Reshaping a nanobody against a leucine rich repeat variant

The surface this nanobody covers is a run of helices and neighbouring loops on a leucine rich repeat variant from Nostoc sp. CENA543. It mixes leucines, isoleucines and phenylalanines with histidines, lysines and other polar residues.

The target sequence is: MAKLIELAEGRSSQRAWVAIHPSLPTQILSRLAADIDSDVRLNVAINPHTPVDILVKLADDKNSKVRFHTAINPNTPSSLSQQLLSNLANDKDSMIRLHVAKFLETPVDVLVQLAQDEHSEVRRAANNNPNR

The binder, a 117-residue nanobody (VHH), starts as: QVQLVESGGGLVQSGDSLRLSCTASGRISNFVFVGWYRQAPGKRRELVADINIYGRTKYADSVKGRFTISRDNTKDTVYLQMNSLKPEDTAVYYCNADDPTTFESYWGKGTQVTVSS

Backbone model:
Amino acid sequence: MAKLIELAEGRSSQRAWVAIHPSLPTQILSRLAADIDSDVRLNVAINPHTPVDILVKLADDKNSKVRFHTAINPNTPSSLSQQLLSNLANDKDSMIRLHVAKFLETPVDVLVQLAQDEHSEVRRAANNNPNR
Amino acid sequence: QVQLVESGGGLVQSGDSLRLSCTASGRISNFVFVGWYRQAPGKRRELVADINIYGRTKYADSVKGRFTISRDNTKDTVYLQMNSLKPEDTAVYYCNADDPTTFESYWGKGTQVTVSS
Repeated sequence: MAKLIELAEGRSSQRAWVAIHPSLPTQILSRLAADIDSDVRLNVAINPHTPVDILVKLADDKNSKVRFHTAINPNTPSSLSQQLLSNLANDKDSMIRLHVAKFLETPVDVLVQLAQDEHSEVRRAANNNPNR
Repeated sequence: QVQLVESGGGLVQSGDSLRLSCTASGRISNFVFVGWYRQAPGKRRELVADINIYGRTKYADSVKGRFTISRDNTKDTVYLQMNSLKPEDTAVYYCNADDPTTFESYWGKGTQVTVSS
């Protein structure tokens, strides 16, 4: 406990490292979900133990990688995940769209859209997705 | 830098089994997707099986029920158990892993699987 609190108040690399810890108290996770450093918030979104109310906040994060990881987190409600993936399929960053196309639980209608994407790698990933 | 090395390919007869291994020179445990792709002559590379960062698995319809993907994070290794092989499974099999922070993809050089009738 004392060590986790120390790391959560340390440098950004220390805060990012502790954000994925399986036993991190909810109060600390909530603070790290609002961290200035997007790598810290990213690791909160990745953590499989992050509670739903924190994930709902991360679903509105300004960073699209944070929103992507929120969408695929196992605790994220299915309707919110589908909403996030549908939105991220229109992201300006083709790497985000590529990862939406590669995610195996991406809804079929989103994959159909991505199969017509301007970038060939996104189209290929969408066409190779077994859910299409 | 992550380097992926596949092994376990070969020439087998229809109905046989093979087990492919993909070993990483770096830590593979946090990658968003770790999986197997294959490319047959004259065809596009296609997904065979994927295991995500949370341990959930997905399979192409053509291999469902015959192939099993698994991972051992203590060895930084991902396995593909291929049972009831068919000539249609003949391809070069590639290991792939995506970095969760940068989204960069790493690919192995591939291992040949040939299934004779």

Residues are numbered sequentially along each chain, not by an antibody scheme, and the nanobody's three binding loops are called CDR1, CDR2 and CDR3. Every structure and binding verdict here comes from prediction rather than experiment. A script picks each replacement, and each mutant is made from and compared with the reference, the best design so far.

Compared with the reference, does changing binder Phe103 to His improve predicted binding? No, it declines sharply. In CDR3, the phenylalanine rests against target Lys65, Phe68, Met95, Ile96 and His99, whereas the mutant cannot be placed reliably on the target. Histidine keeps a ring, but a smaller, more polar one that probably suits this largely greasy patch poorly.

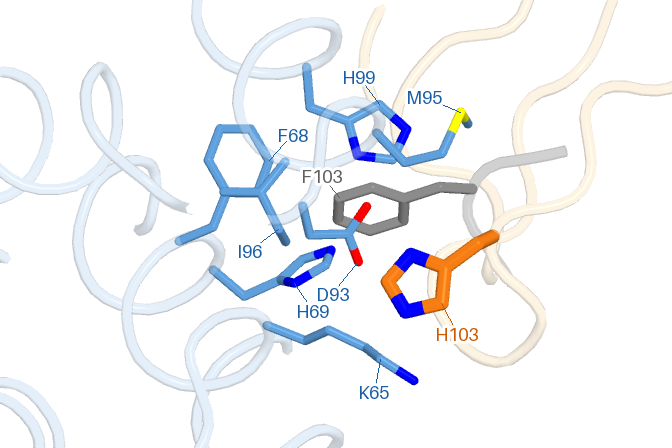
Binder Phe103 to His, with the old side chain in gray, the new in orange, and target residues including Phe68, Met95 and Ile96 in blue. These views use one predicted model apiece and draw its polar contacts as dashes; the text goes by what most predictions agree on, which may be fewer bonds.

Should we expect binder Thr101 to Ile to leave binding intact, or change it? The prediction is a change for the worse. This CDR3 threonine touches target Leu42 and makes a backbone hydrogen bond to target Lys65. With isoleucine, no dependable binding arrangement emerges, perhaps because the site disfavors a larger side chain without a hydroxyl.

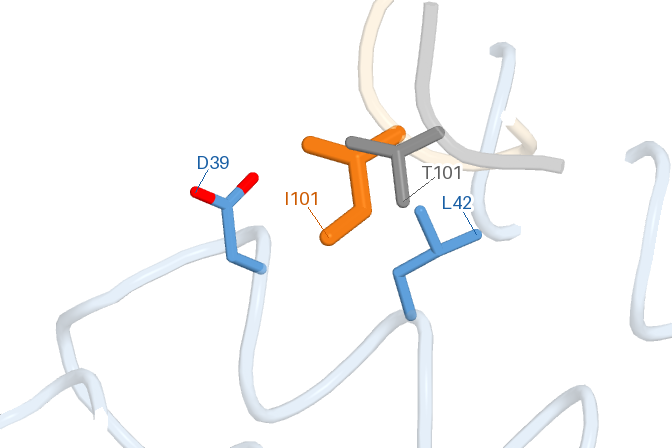
Binder Thr101 to Ile beside target Asp39 and Leu42.

How does the binder's Asp98 to Thr mutant fare against the target? It is predicted to fare far worse than the reference. The aspartate, in CDR3, forms a hydrogen bond to target His99 and a salt bridge with target Lys102. Neutral threonine cannot pair with lysine's charge, a likely reason the mutant's placement becomes uncertain.

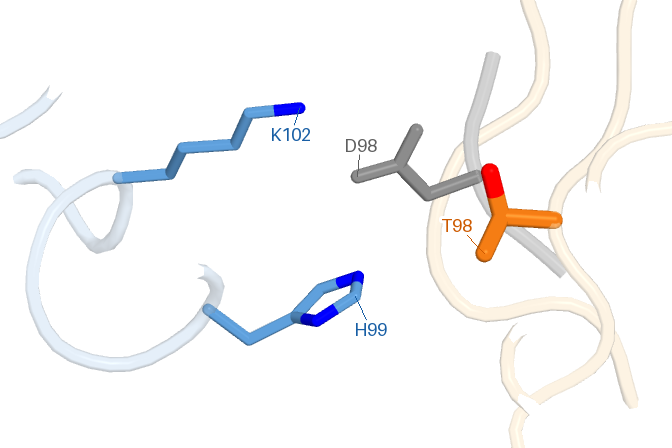
Binder Asp98 to Thr with target His99 and Lys102.

Will Asp98 to Tyr let the binder engage the target more strongly? No, the modelled binding is much weaker, with no trustworthy fit. Tyrosine can make hydrogen bonds, but it too lacks the negative charge that seems to matter beside target His99 and Lys102.

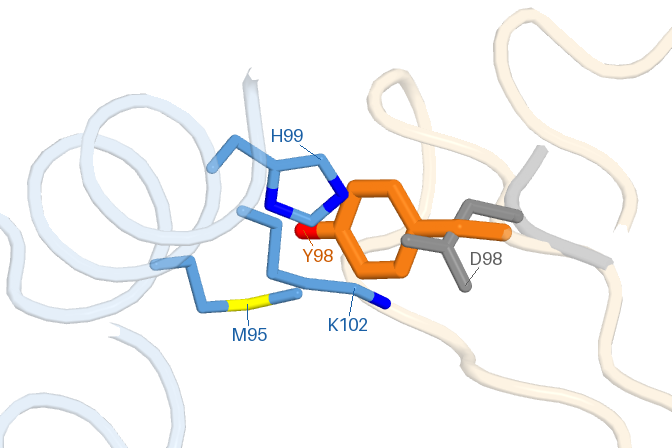
Binder Asp98 to Tyr, laid onto the reference's pose, near target Met95, His99 and Lys102.

Does changing binder Thr101 to Ser improve on the reference? Yes, predicted binding improves, and this mutant becomes the reference. In place of threonine's packing and backbone hydrogen bond, serine only grazes target Asp39, Leu42 and Lys65. Elsewhere, binder Arg27 meets target Trp17 and binder Asn30 hydrogen bonds to target Asn43, while binder Phe33, Leu47 and Tyr54 lose contact with target His99, Pro130 and Ile72, respectively. Taken with the isoleucine result, this suggests that a small polar side chain lets the interface settle more favorably.

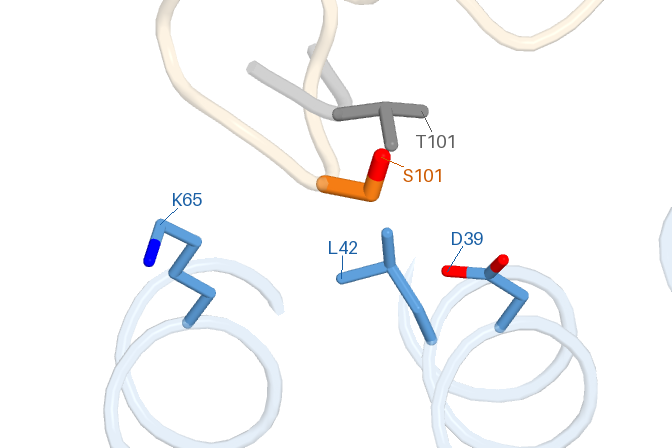
Binder Thr101 to Ser among target Asp39, Leu42 and Lys65.

Should binder Phe31 to Leu leave binding intact, or change it? It changes the computed binding greatly for the worse. Neither side chain has a lasting contact with the target, but the new contacts of binder Arg27 and Asn30 disappear. Binder Phe33 gains contact with target Phe68 and His99, and binder Lys58 with target Pro130. The effect looks indirect, possibly because the Phe31 ring supports the shape of its own loop, CDR1.

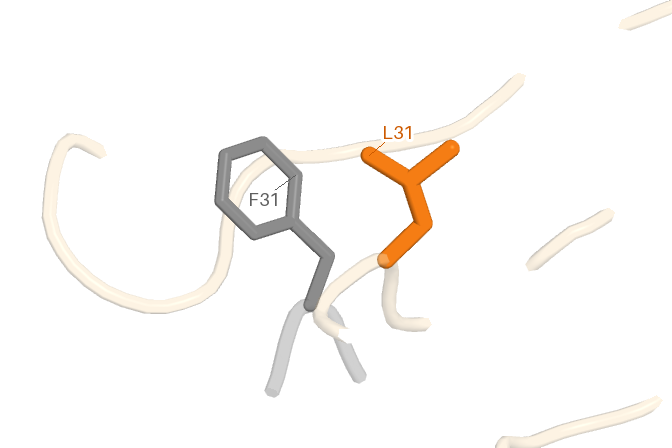
Binder Phe31 to Leu, with no target residue close enough to draw.

How does binder Phe103 to Leu fare compared with the reference? Far worse, by prediction, and its position on the target is unresolved. Leucine is hydrophobic, so greasiness alone seems insufficient for the patch around target Phe68, Met95 and Ile96. Alongside the histidine result, this points to a need for a large, flat, nonpolar ring.

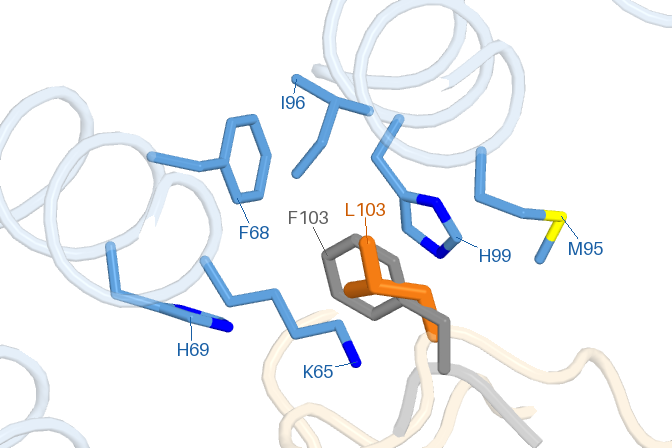
Binder Phe103 to Leu, with target residues including Phe68, Met95, Ile96 and His99.

Will Pro100 to Tyr let the binder hold the target more strongly? Yes, it is expected to bind more strongly, and Tyr100 joins Ser101 in the reference. The CDR3 proline lies against target Leu42, Ile46 and His69. Tyrosine keeps the first two contacts and makes a backbone hydrogen bond to His69. Binder Phe33 also gains contact with target His99 and Lys102, and binder Tyr54 with target Ile72, so the gain may come from a better overall fit. The contacts of binder Arg27 and Asn30 vanish here too, which suggests they are dispensable.

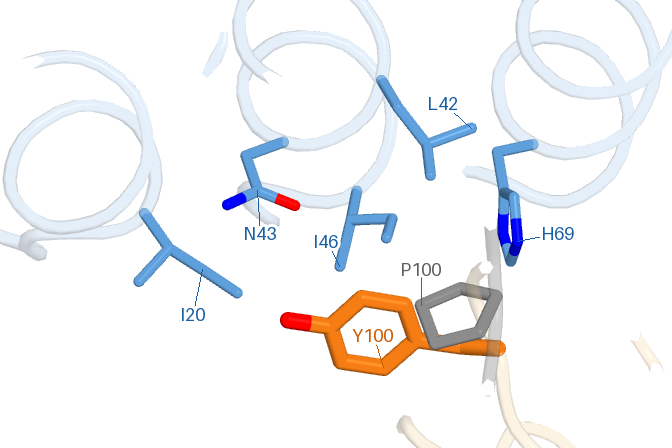
Binder Pro100 to Tyr, with target residues including Leu42, Ile46 and His69.

Is predicted binding improved by changing binder Tyr54 to Asn? No, it falls steeply. This CDR2 tyrosine hydrogen bonds to the backbone of target Ile46 and nestles among target Ile46, Pro48, Ile72, Asn73 and Pro74. The mutant finds no convincing fit, probably because asparagine is too short and polar to cover that surface.

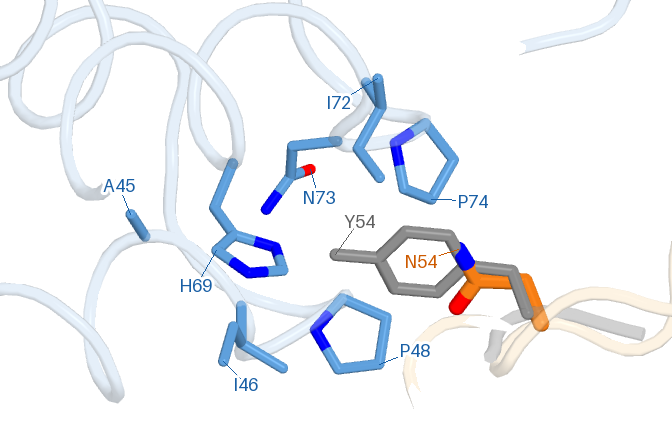
Binder Tyr54 to Asn, laid onto the reference's pose, near target Ile46, Pro48, Ile72 and Pro74.

Can we expect binder Phe33 to Tyr to leave binding intact? No, the prediction changes greatly for the worse. The CDR1 phenylalanine sits against His99, Lys102 and Phe103 of the target, and the mutant has no reliable placement. Tyrosine adds only a hydroxyl, which may lack either room or a hydrogen bond partner here.

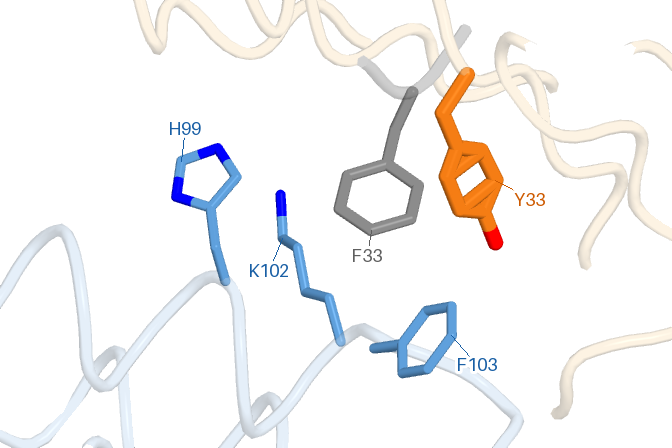
Binder Phe33 to Tyr with the target's His99, Lys102 and Phe103.

How does the binder fare with Thr102 changed to Met? Its computed binding is far worse than the reference's. The threonine only brushes target Lys65, yet with methionine the complex becomes uncertain. So light a contact does not explain the loss, though an effect on the shape of CDR3 is possible.

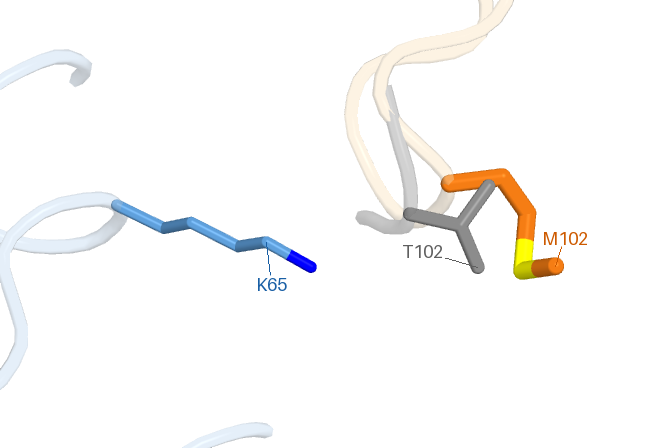
Binder Thr102 to Met near target Lys65.

Will changing the binder's Asp99 to His let it engage more strongly? Yes, modelled binding is stronger, and the replacement is carried into the reference. Neither residue at this CDR3 position keeps a steady hold on the target, so the contacts leave the gain unexplained.

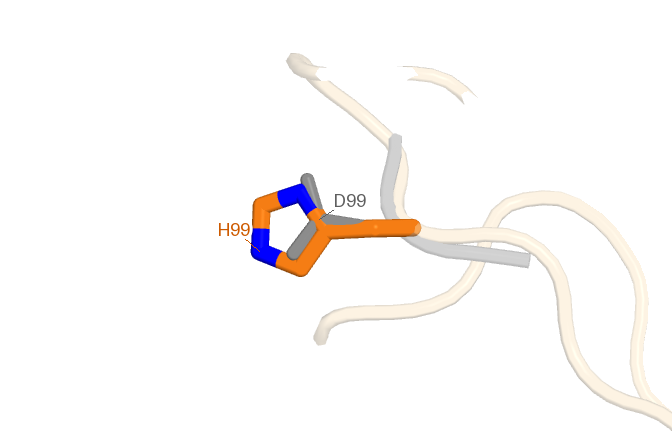
Binder Asp99 to His, with no target residue near enough to show.

Does binder Ile53 to Thr improve binding over the reference? No, predicted binding declines a great deal. The CDR2 isoleucine makes a glancing contact with target Ile46, which threonine loses. That seems too little to account for the result, and the isoleucine may also help position its neighbour, binder Tyr54.

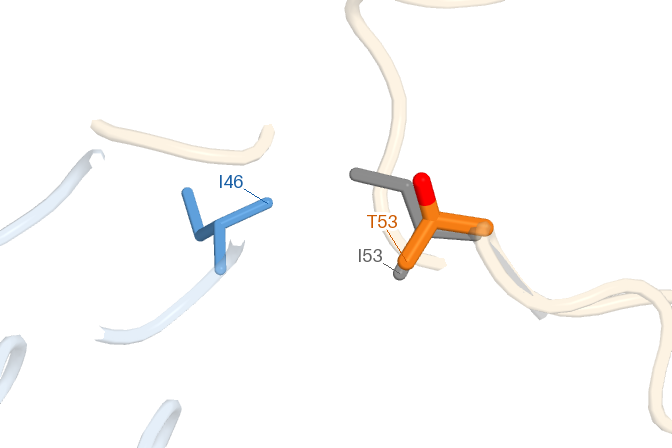
Binder Ile53 to Thr near target Ile46.

Should we expect binder Asn52 to Asp to preserve binding, or alter it? It alters the prediction for the better, and the reference takes on Asp52. Both side chains only skim target Phe103. The visible difference is nearby in CDR2, where binder Arg56 gives up its salt bridge with target Glu105, hydrogen bonds to the backbone of target Ile72 and leans on target Phe103. The new negative charge may steer the arginine into this position.

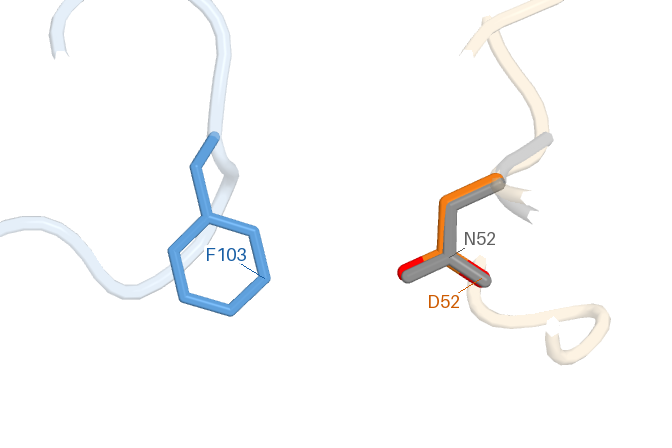
Binder Asn52 to Asp beside target Phe103.

How does binder Glu104 to Gly fare against the target? It is predicted to fare about equally, and the reference keeps its glutamate. Glycine loses only a faint contact with target Met95, so this CDR3 side chain appears to contribute little.

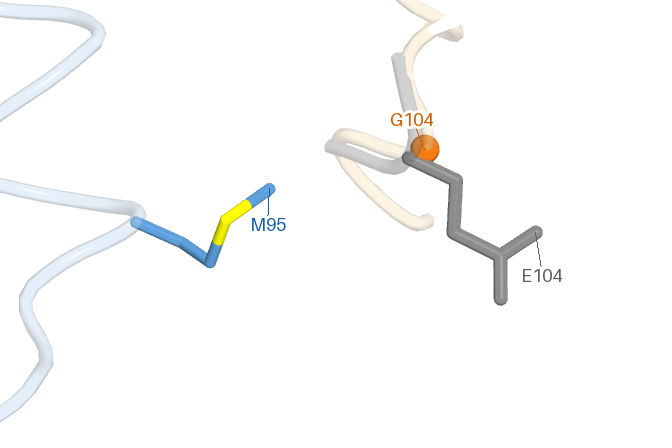
Binder Glu104 to Gly near target Met95.

Will Asp98 to Tyr, made on the current reference, let the binder engage more strongly? No, far less strongly in the prediction, so the aspartate stays. This time tyrosine does settle against target Leu98, His99 and Lys102, but the hydrogen bond and salt bridge are gone. Packing apparently cannot make up for them.

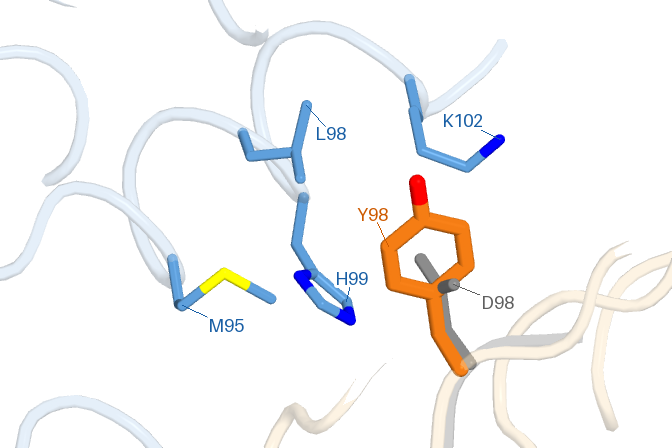
Binder Asp98 to Tyr among target Met95, Leu98, His99 and Lys102.

The best design overall carries Asn52 to Asp, Asp99 to His, Pro100 to Tyr and Thr101 to Ser. It is predicted to bind far better than the starting nanobody, with a confidently modelled interface.

Its sequence is: QVQLVESGGGLVQSGDSLRLSCTASGRISNFVFVGWYRQAPGKRRELVADIDIYGRTKYADSVKGRFTISRDNTKDTVYLQMNSLKPEDTAVYYCNADHYSTFESYWGKGTQVTVSS

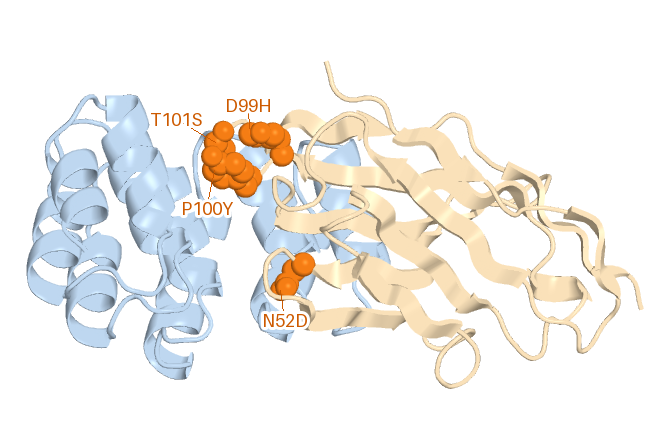
The whole final complex, with the target in pale blue, the binder in pale orange and the side chains that differ from the start as orange spheres.

For this target, the predictions favor a binder built around aromatic packing and a well-placed negative charge. Binder Phe103 covers the patch around target Phe68, Met95 and Ile96, binder Phe33 meets target Phe68, His99, Lys102 and Phe103, and binder Tyr54 spans target Ile46, Pro48 and Ile72 through Pro74. Binder Asp98 supplies the charge, pairing with target Lys102 and hydrogen bonding to target His99.

Around that core, the predictions favor tyrosine at binder position 100 against target Leu42 and Ile46, a small serine at 101, aspartate at 52 and histidine at 99, while 104 tolerates glycine. They argue against removing the charge at binder position 98, shrinking the side chains at 54 and 103, adding a hydroxyl at 33 or adding bulk at 101. They also favor keeping binder Phe31, Ile53 and Thr102, where the replacements tried are costly despite little or no contact with the target.